# Designing a minibinder for TrmO, swap by swap

The target is tRNA (N6-threonylcarbamoyladenosine(37)-N6)-methyltransferase TrmO.

Target sequence: MPRDTFSYESIGVIRTPFESPDGMPIQPVGADATEGTVEVDSSYADGLADLDGFSHCILLYHFHASGDDAPLSVEPFLDDEQRGVFSTRAPQRPNPIGLSVVSVESVEGRELTVGGIDVVDGTPLLDVKPFVPEFDVPSETETGWMDASASTIRSEQADERFL

Starting binder: MKLSKKDAEYYAGAAKILVYSVYEQTDDEELREEMEKLYEKFLDYLLDKGDTEKAREAFKEMFKFMGKNGLPYPYNAAELFDEFHYLIKQ

Here is the predicted structure of the unmutated complex.
Amino acid sequence: MPRDTFSYESIGVIRTPFESPDGMPIQPVGADATEGTVEVDSSYADGLADLDGFSHCILLYHFHASGDDAPLSVEPFLDDEQRGVFSTRAPQRPNPIGLSVVSVESVEGRELTVGGIDVVDGTPLLDVKPFVPEFDVPSETETGWMDASASTIRSEQADERFL
Amino acid sequence: MKLSKKDAEYYAGAAKILVYSVYEQTDDEELREEMEKLYEKFLDYLLDKGDTEKAREAFKEMFKFMGKNGLPYPYNAAELFDEFHYLIKQ
Repeated sequence: MPRDTFSYESIGVIRTPFESPDGMPIQPVGADATEGTVEVDSSYADGLADLDGFSHCILLYHFHASGDDAPLSVEPFLDDEQRGVFSTRAPQRPNPIGLSVVSVESVEGRELTVGGIDVVDGTPLLDVKPFVPEFDVPSETETGWMDASASTIRSEQADERFL
Repeated sequence: MKLSKKDAEYYAGAAKILVYSVYEQTDDEELREEMEKLYEKFLDYLLDKGDTEKAREAFKEMFKFMGKNGLPYPYNAAELFDEFHYLIKQ
């Protein structure tokens, strides 16, 4: 059976201080949560209306996607076992879509200023959605293998053999 | 080793996330300077020497430094490290 294919275009770009250094010295800044700027293409800028009424939003973006293969089993950094890729957030996946929840600091024209950004500068933006805890955060959760890995990390923080 | 210049520069940016995280979490200048030294070591192996195996170990040392000093790291940086690790093990 043929698979459906879809074509998406980026709606903008995420600007962050996490730039590729060109052999340059490190340029850290002291700040609260690191800010980024989401630059939405002018043709989509009207879609940002009312977003500044939300404290947080969800960014959907395209990972760098360096490999040609999309493995269905990966070995996550926090674990020694192979895991199904859909039980991870690994960038190497069939459709390399990333997701980050960030604070909304301001919206001016086609620029959305966000806090707590965690992506590399120049990351292509696919979509923005408001974050609404009533929709997005179940009241009780279990986190699978990540519970064990988080427990392992906490116990190893006092252990110099970490990792 | 199949890491292009574009990929190497991308992961140089990814590792910088950890440096910023240290700066966000502490004003301790010794911790900040040590993390900067670890990052420069990573950059040297990654960009100047092109030694991806040693670059991976240097990147991992940045995470170990944060753990040793009780500084949580952003999970997205760990996922970018996993991508880097996966690519150079192929």

All structures and binding effects here are computed rather than measured, and they may be mistaken.

## 1. G13F

Q: G13, in the binder's first helix, just grazes target F18, E19 and V120. What does G13F do?

A: Predicted binding is greatly reduced, and no reliable bound arrangement emerges. Glycine probably lets the helix approach so closely that a ring cannot fit.

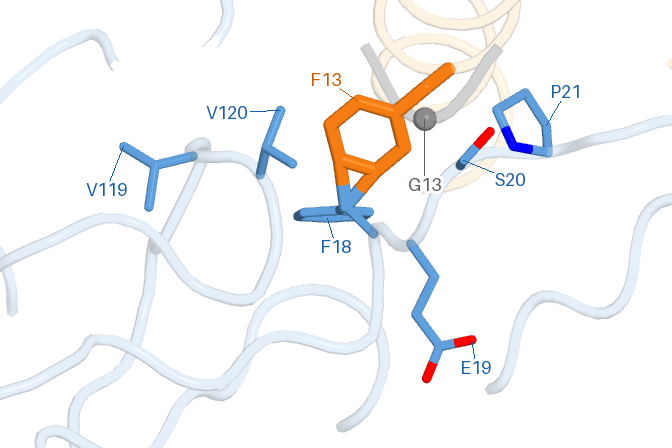
G13F, with the old residue gray, the new one orange, and target residues including F18, E19 and V120 blue. In every panel, a dashed line is a polar contact in that particular model; the text follows the consensus of the predictions, so the two can differ.

## 2. A12I

Q: Next door, binder A12 rests against target P21. How does A12I fare?

A: It is predicted to weaken binding. Isoleucine loses that packing and only brushes target E19 and S20, suggesting little room for a branched side chain.

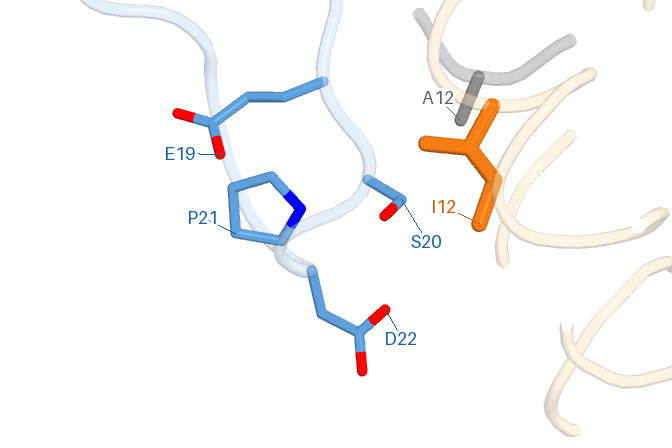
A12I beside target E19, S20 and P21.

## 3. D7L + Y39F + E83I

Q: Binder D7 (helix 1) hydrogen-bonds to target H64 and S66, Y39 (helix 2) skims target P21, and E83 (helix 4) meets target P91 and Q92. What comes of D7L + Y39F + E83I?

A: The variant is computed to be strongly unfavorable, so the start remains the running best. F39 reaches target I26, but L7 loses the hydrogen bonds and I83 keeps only target P91. Removing polar groups may be costly, though no swap can be blamed individually.

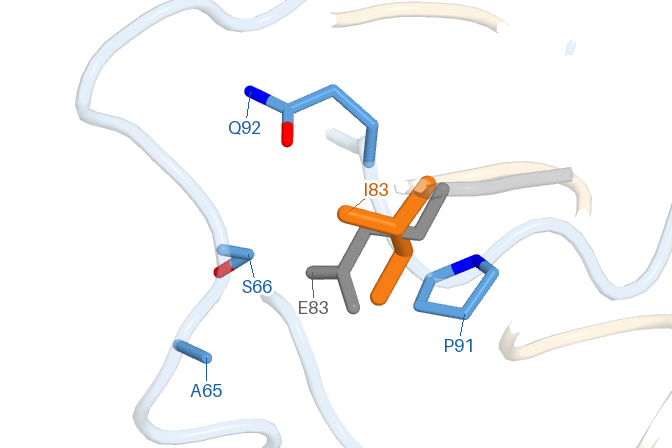
E83I near target S66, P91 and Q92.

## 4. I17M + Y75P + E79D

Q: Binder I17 (helix 1) touches target F18. In helix 4, Y75 lies against target L78, and E79 against target R89 and P91. What about I17M + Y75P + E79D?

A: Predicted binding is improved, and all three swaps carry forward. M17 spans target F18, D118, V119 and V120, P75 has no lasting contact, and D79 keeps glutamate's partners. Flexible methionine may fill this largely hydrophobic patch better, but its share is not isolated.

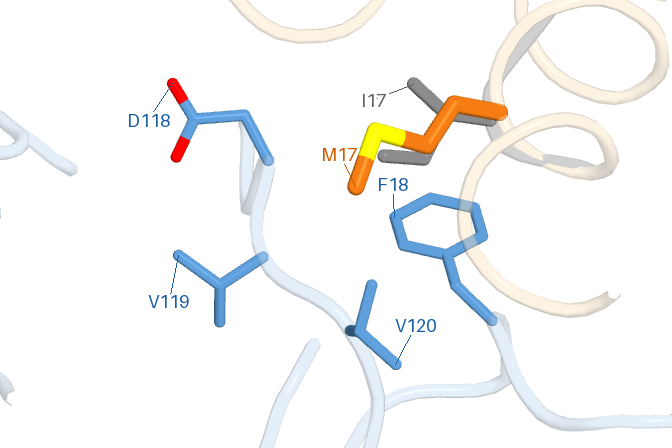
I17M among target F18, D118, V119 and V120.

## 5. D7Q + K16L + L31I

Q: Binder D7 now hydrogen-bonds to target H64. K16, also in helix 1, bonds to the backbone of target P17 and E19 and touches target F18 and I26. Binder L31 (helix 2) has no steady partner. How does D7Q + K16L + L31I compare?

A: It is predicted to strengthen binding and becomes the running best. Q7 hydrogen-bonds to the backbone of target A65, L16 keeps target I26, and I31 stays uninvolved. Leucine may spare the cost of burying a charge, although the swaps are only judged together.

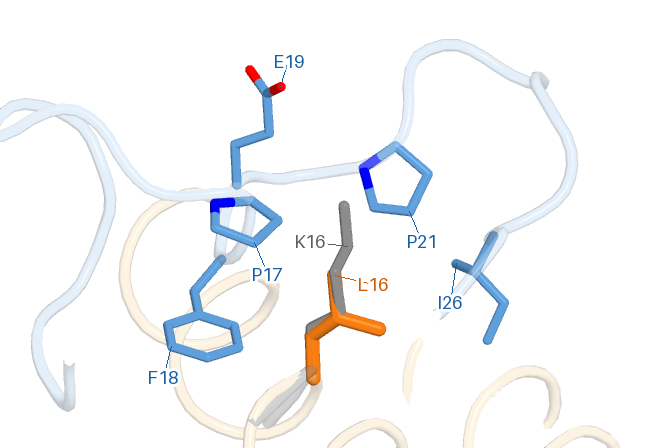
K16L near target P17, F18, E19 and I26.

## 6. E24R

Q: Binder E24, late in helix 1, touches target A33 and hydrogen-bonds to the backbone and side chain of target T34. What does E24R change?

A: Predicted binding is essentially unchanged, and the swap is not kept. Arginine bonds to the backbone of target D32 instead, perhaps an even trade.

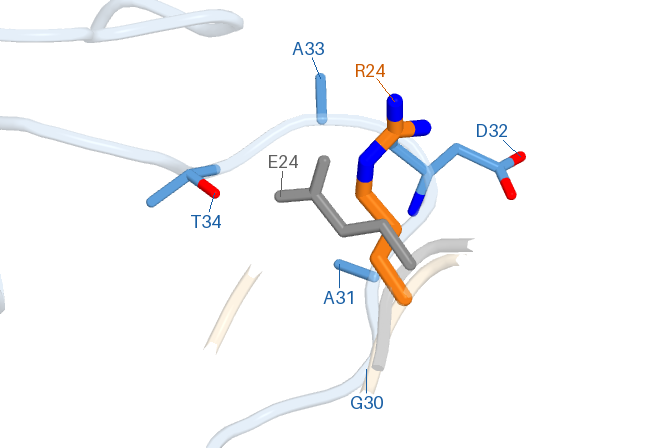
E24R beside target D32, A33 and T34.

## 7. Y20M

Q: Binder Y20, in helix 1, sits against target P17, F18, P28 and T34. What follows from Y20M?

A: The swap is predicted to be harmful. Methionine keeps target P17 and F18 but exchanges the others for target V29. A broad ring likely covers this proline-rich surface better.

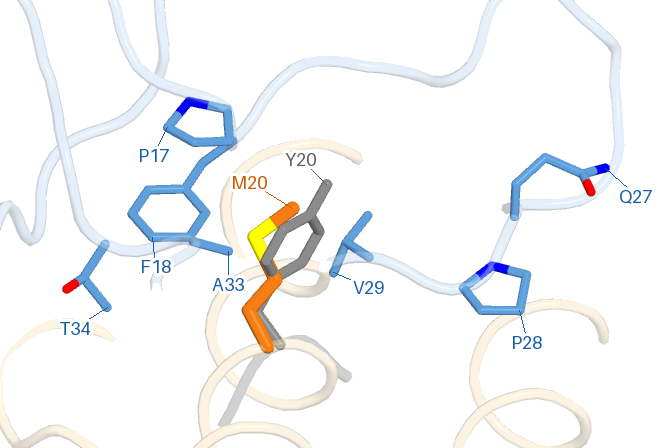
Y20M with target P17, F18, P28, V29 and T34.

## 8. M17N + N76Y + D79V

Q: Binder M17 contacts target F18 and D118 through V120. In helix 4, N76 hydrogen-bonds to target D118, and D79 meets target R89. How does M17N + N76Y + D79V do?

A: Predicted binding is sharply reduced, and the binder cannot be placed with confidence. Hydrophobic packing, hydrogen bonding and charge pairing may all suffer, but their effects cannot be separated.

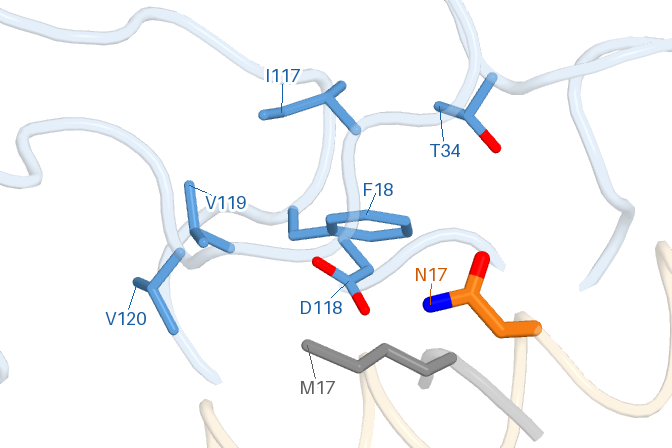
M17N near target F18, D118, V119 and V120.

## 9. F81Y

Q: Binder F81, in helix 4, leans on target F77. What happens when F81Y adds a hydroxyl?

A: It is predicted to be harmless, with no clear gain, so F81 stays. Tyrosine still meets target F77, suggesting that either ring serves.

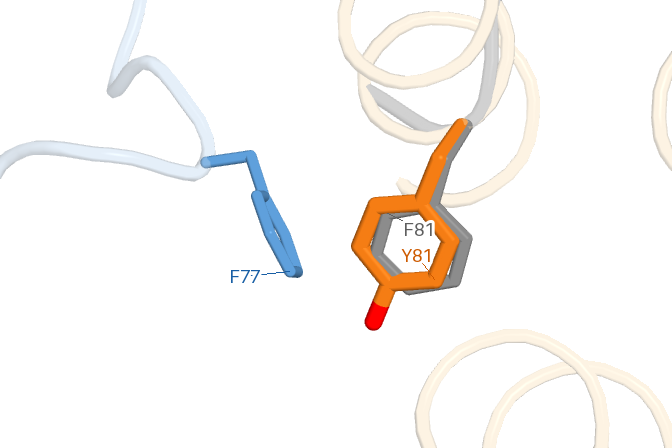
F81Y beside target F77.

## 10. E24N

Q: Binder E24 still touches target A33 and hydrogen-bonds to target T34. What is the effect of E24N?

A: The swap is computed to be favorable and joins the running best. Asparagine keeps a bond to target T34, nestles against target A31 and bonds to its backbone. A short amide may fit this loop better than long glutamate or arginine.

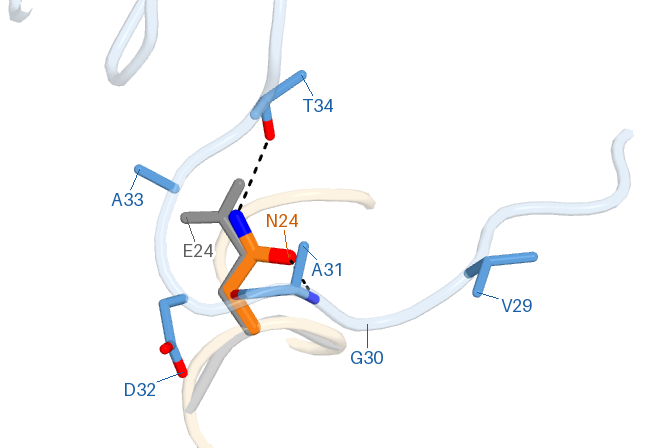
E24N alongside target A31, A33 and T34.

## 11. E9K

Q: Binder E9, in helix 1, lies against target S20. How does the charge reversal E9K play out?

A: It is predicted to weaken binding greatly. Lysine still touches target S20, but binder L16 loses target I26 and binder N24 loses target A31. The new charge may shift the helix, since the local contact explains little.

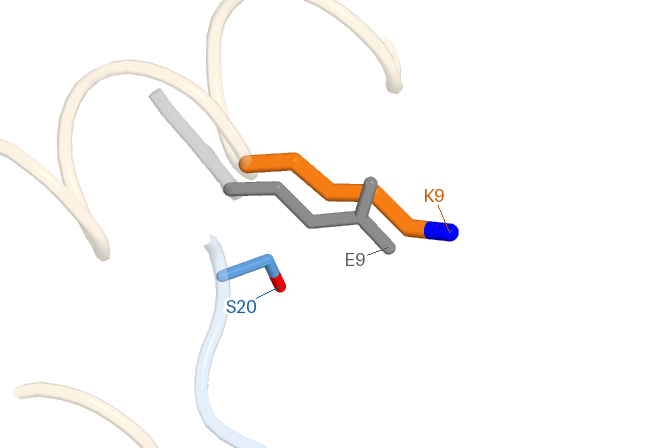
E9K next to target S20.

## 12. D79E

Q: Binder D79 rests on target R89. What if D79E restores the starting residue?

A: Predicted binding is reduced, even though glutamate keeps target R89 and adds a hydrogen bond to the backbone of target A90. The charge is the same, so the shorter aspartate probably fits better.

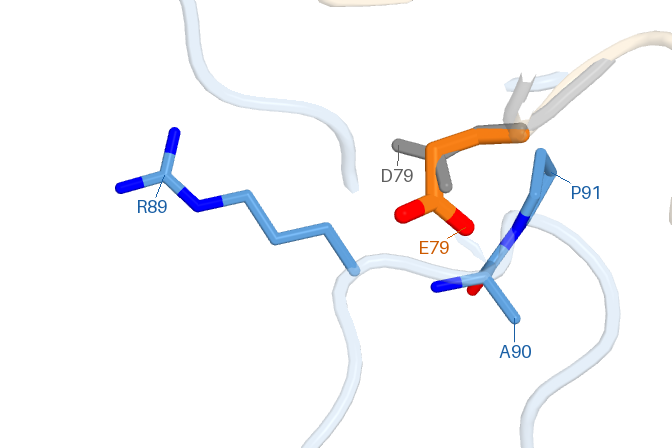
D79E near target R89, A90 and P91.

## 13. E83P

Q: Binder E83 now hydrogen-bonds to target S66 and touches target P91. Where does E83P lead?

A: This swap is predicted to be very harmful. Proline keeps only target P91, and binder Q7 and N76 lose their bonds to the target backbone. Proline cannot replace glutamate's hydrogen bond and probably distorts helix 4.

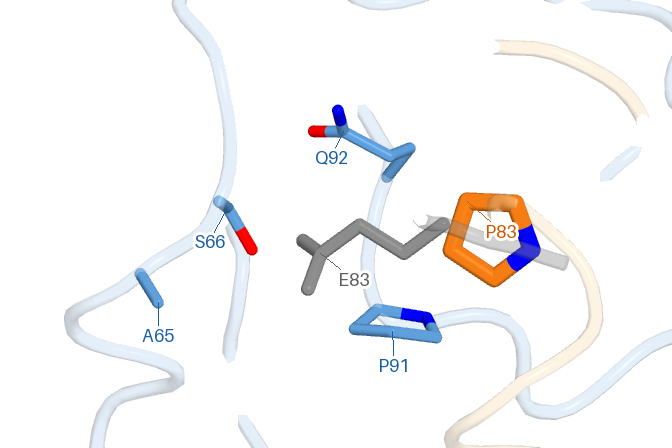
E83P with target S66, P91 and Q92.

## 14. N24T + F63M + A78V

Q: Binder N24 hydrogen-bonds to target A31 and T34. Binder F63 (helix 3) presses on target F77, which binder A78 (helix 4) only grazes. What does N24T + F63M + A78V bring?

A: The combination is computed to be highly unfavorable. M63 and V78 both contact target F77, and V78 adds target L78, but T24 loses the hydrogen bonds. That loss or crowding around target F77 could be responsible.

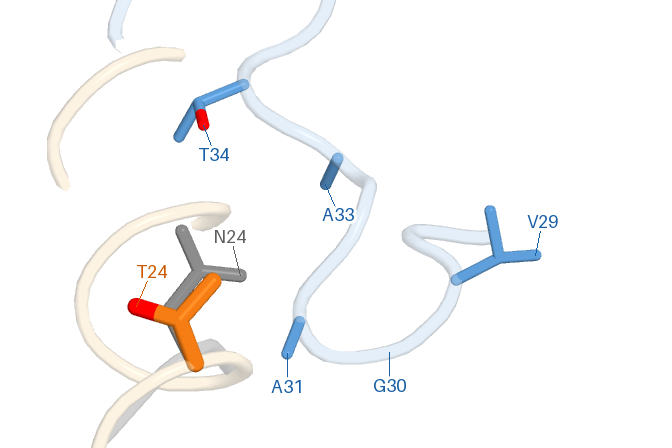
N24T near target G30, A31, A33 and T34.

## 15. E83Q

Q: Binder E83 still engages target S66 and P91. What happens when E83Q removes its charge?

A: Predicted binding is about unchanged, and the running best stands. Glutamine keeps both partners and also hydrogen-bonds to target Q92, so hydrogen bonding seems to matter more here than charge.

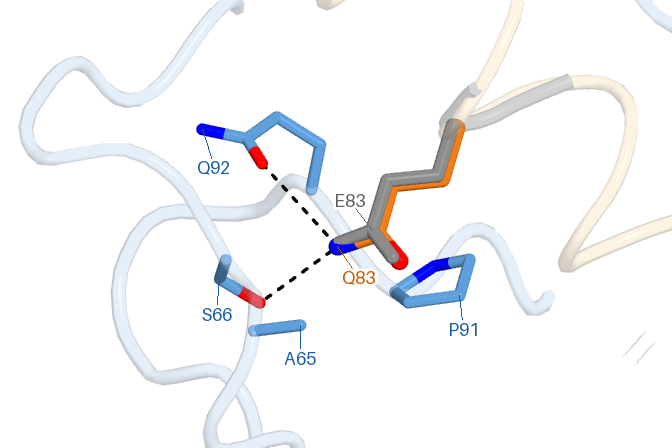
E83Q beside target S66, P91 and Q92.

## What TrmO wants from a binder

The overall best carries D7Q + K16L + I17M + E24N + L31I + Y75P + E79D, and its predicted binding is greatly improved over the start.

Final binder: MKLSKKQAEYYAGAALMLVYSVYNQTDDEEIREEMEKLYEKFLDYLLDKGDTEKAREAFKEMFKFMGKNGLPYPPNAADLFDEFHYLIKQ

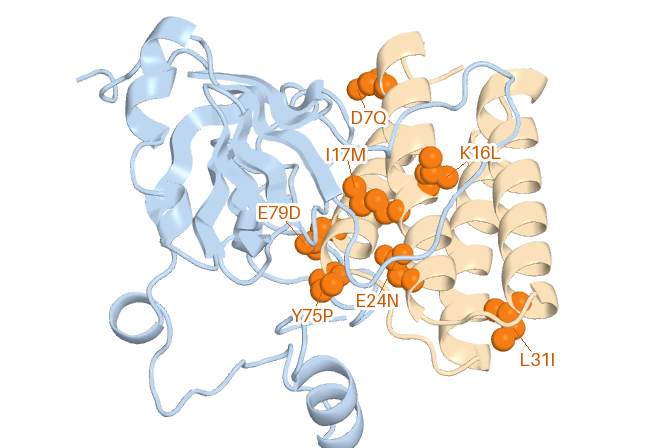
The final complex, with the target pale blue, the binder pale orange and the changed side chains as orange spheres.

Binder helices 1 and 4 carry most of the modelled interface. In helix 1, the predictions favor small residues at 12 and 13, an aromatic ring at 20, and a short amide at 24 for target A31 and T34. Hydrophobic L16 and M17 cover target I26 and the patch around target F18, though their support comes only from combined swaps.

In helix 4, they favor aspartate at 79 beside target R89, and glutamate or glutamine at 83 for target S66. Phenylalanine and tyrosine at 81 both suit target F77. Binder N76 hydrogen-bonds to target Y61 and D118, but is never varied alone.

The predictions argue against bulk at binder positions 12 and 13, lysine at 9, methionine at 20, the longer acid at 79 and proline at 83.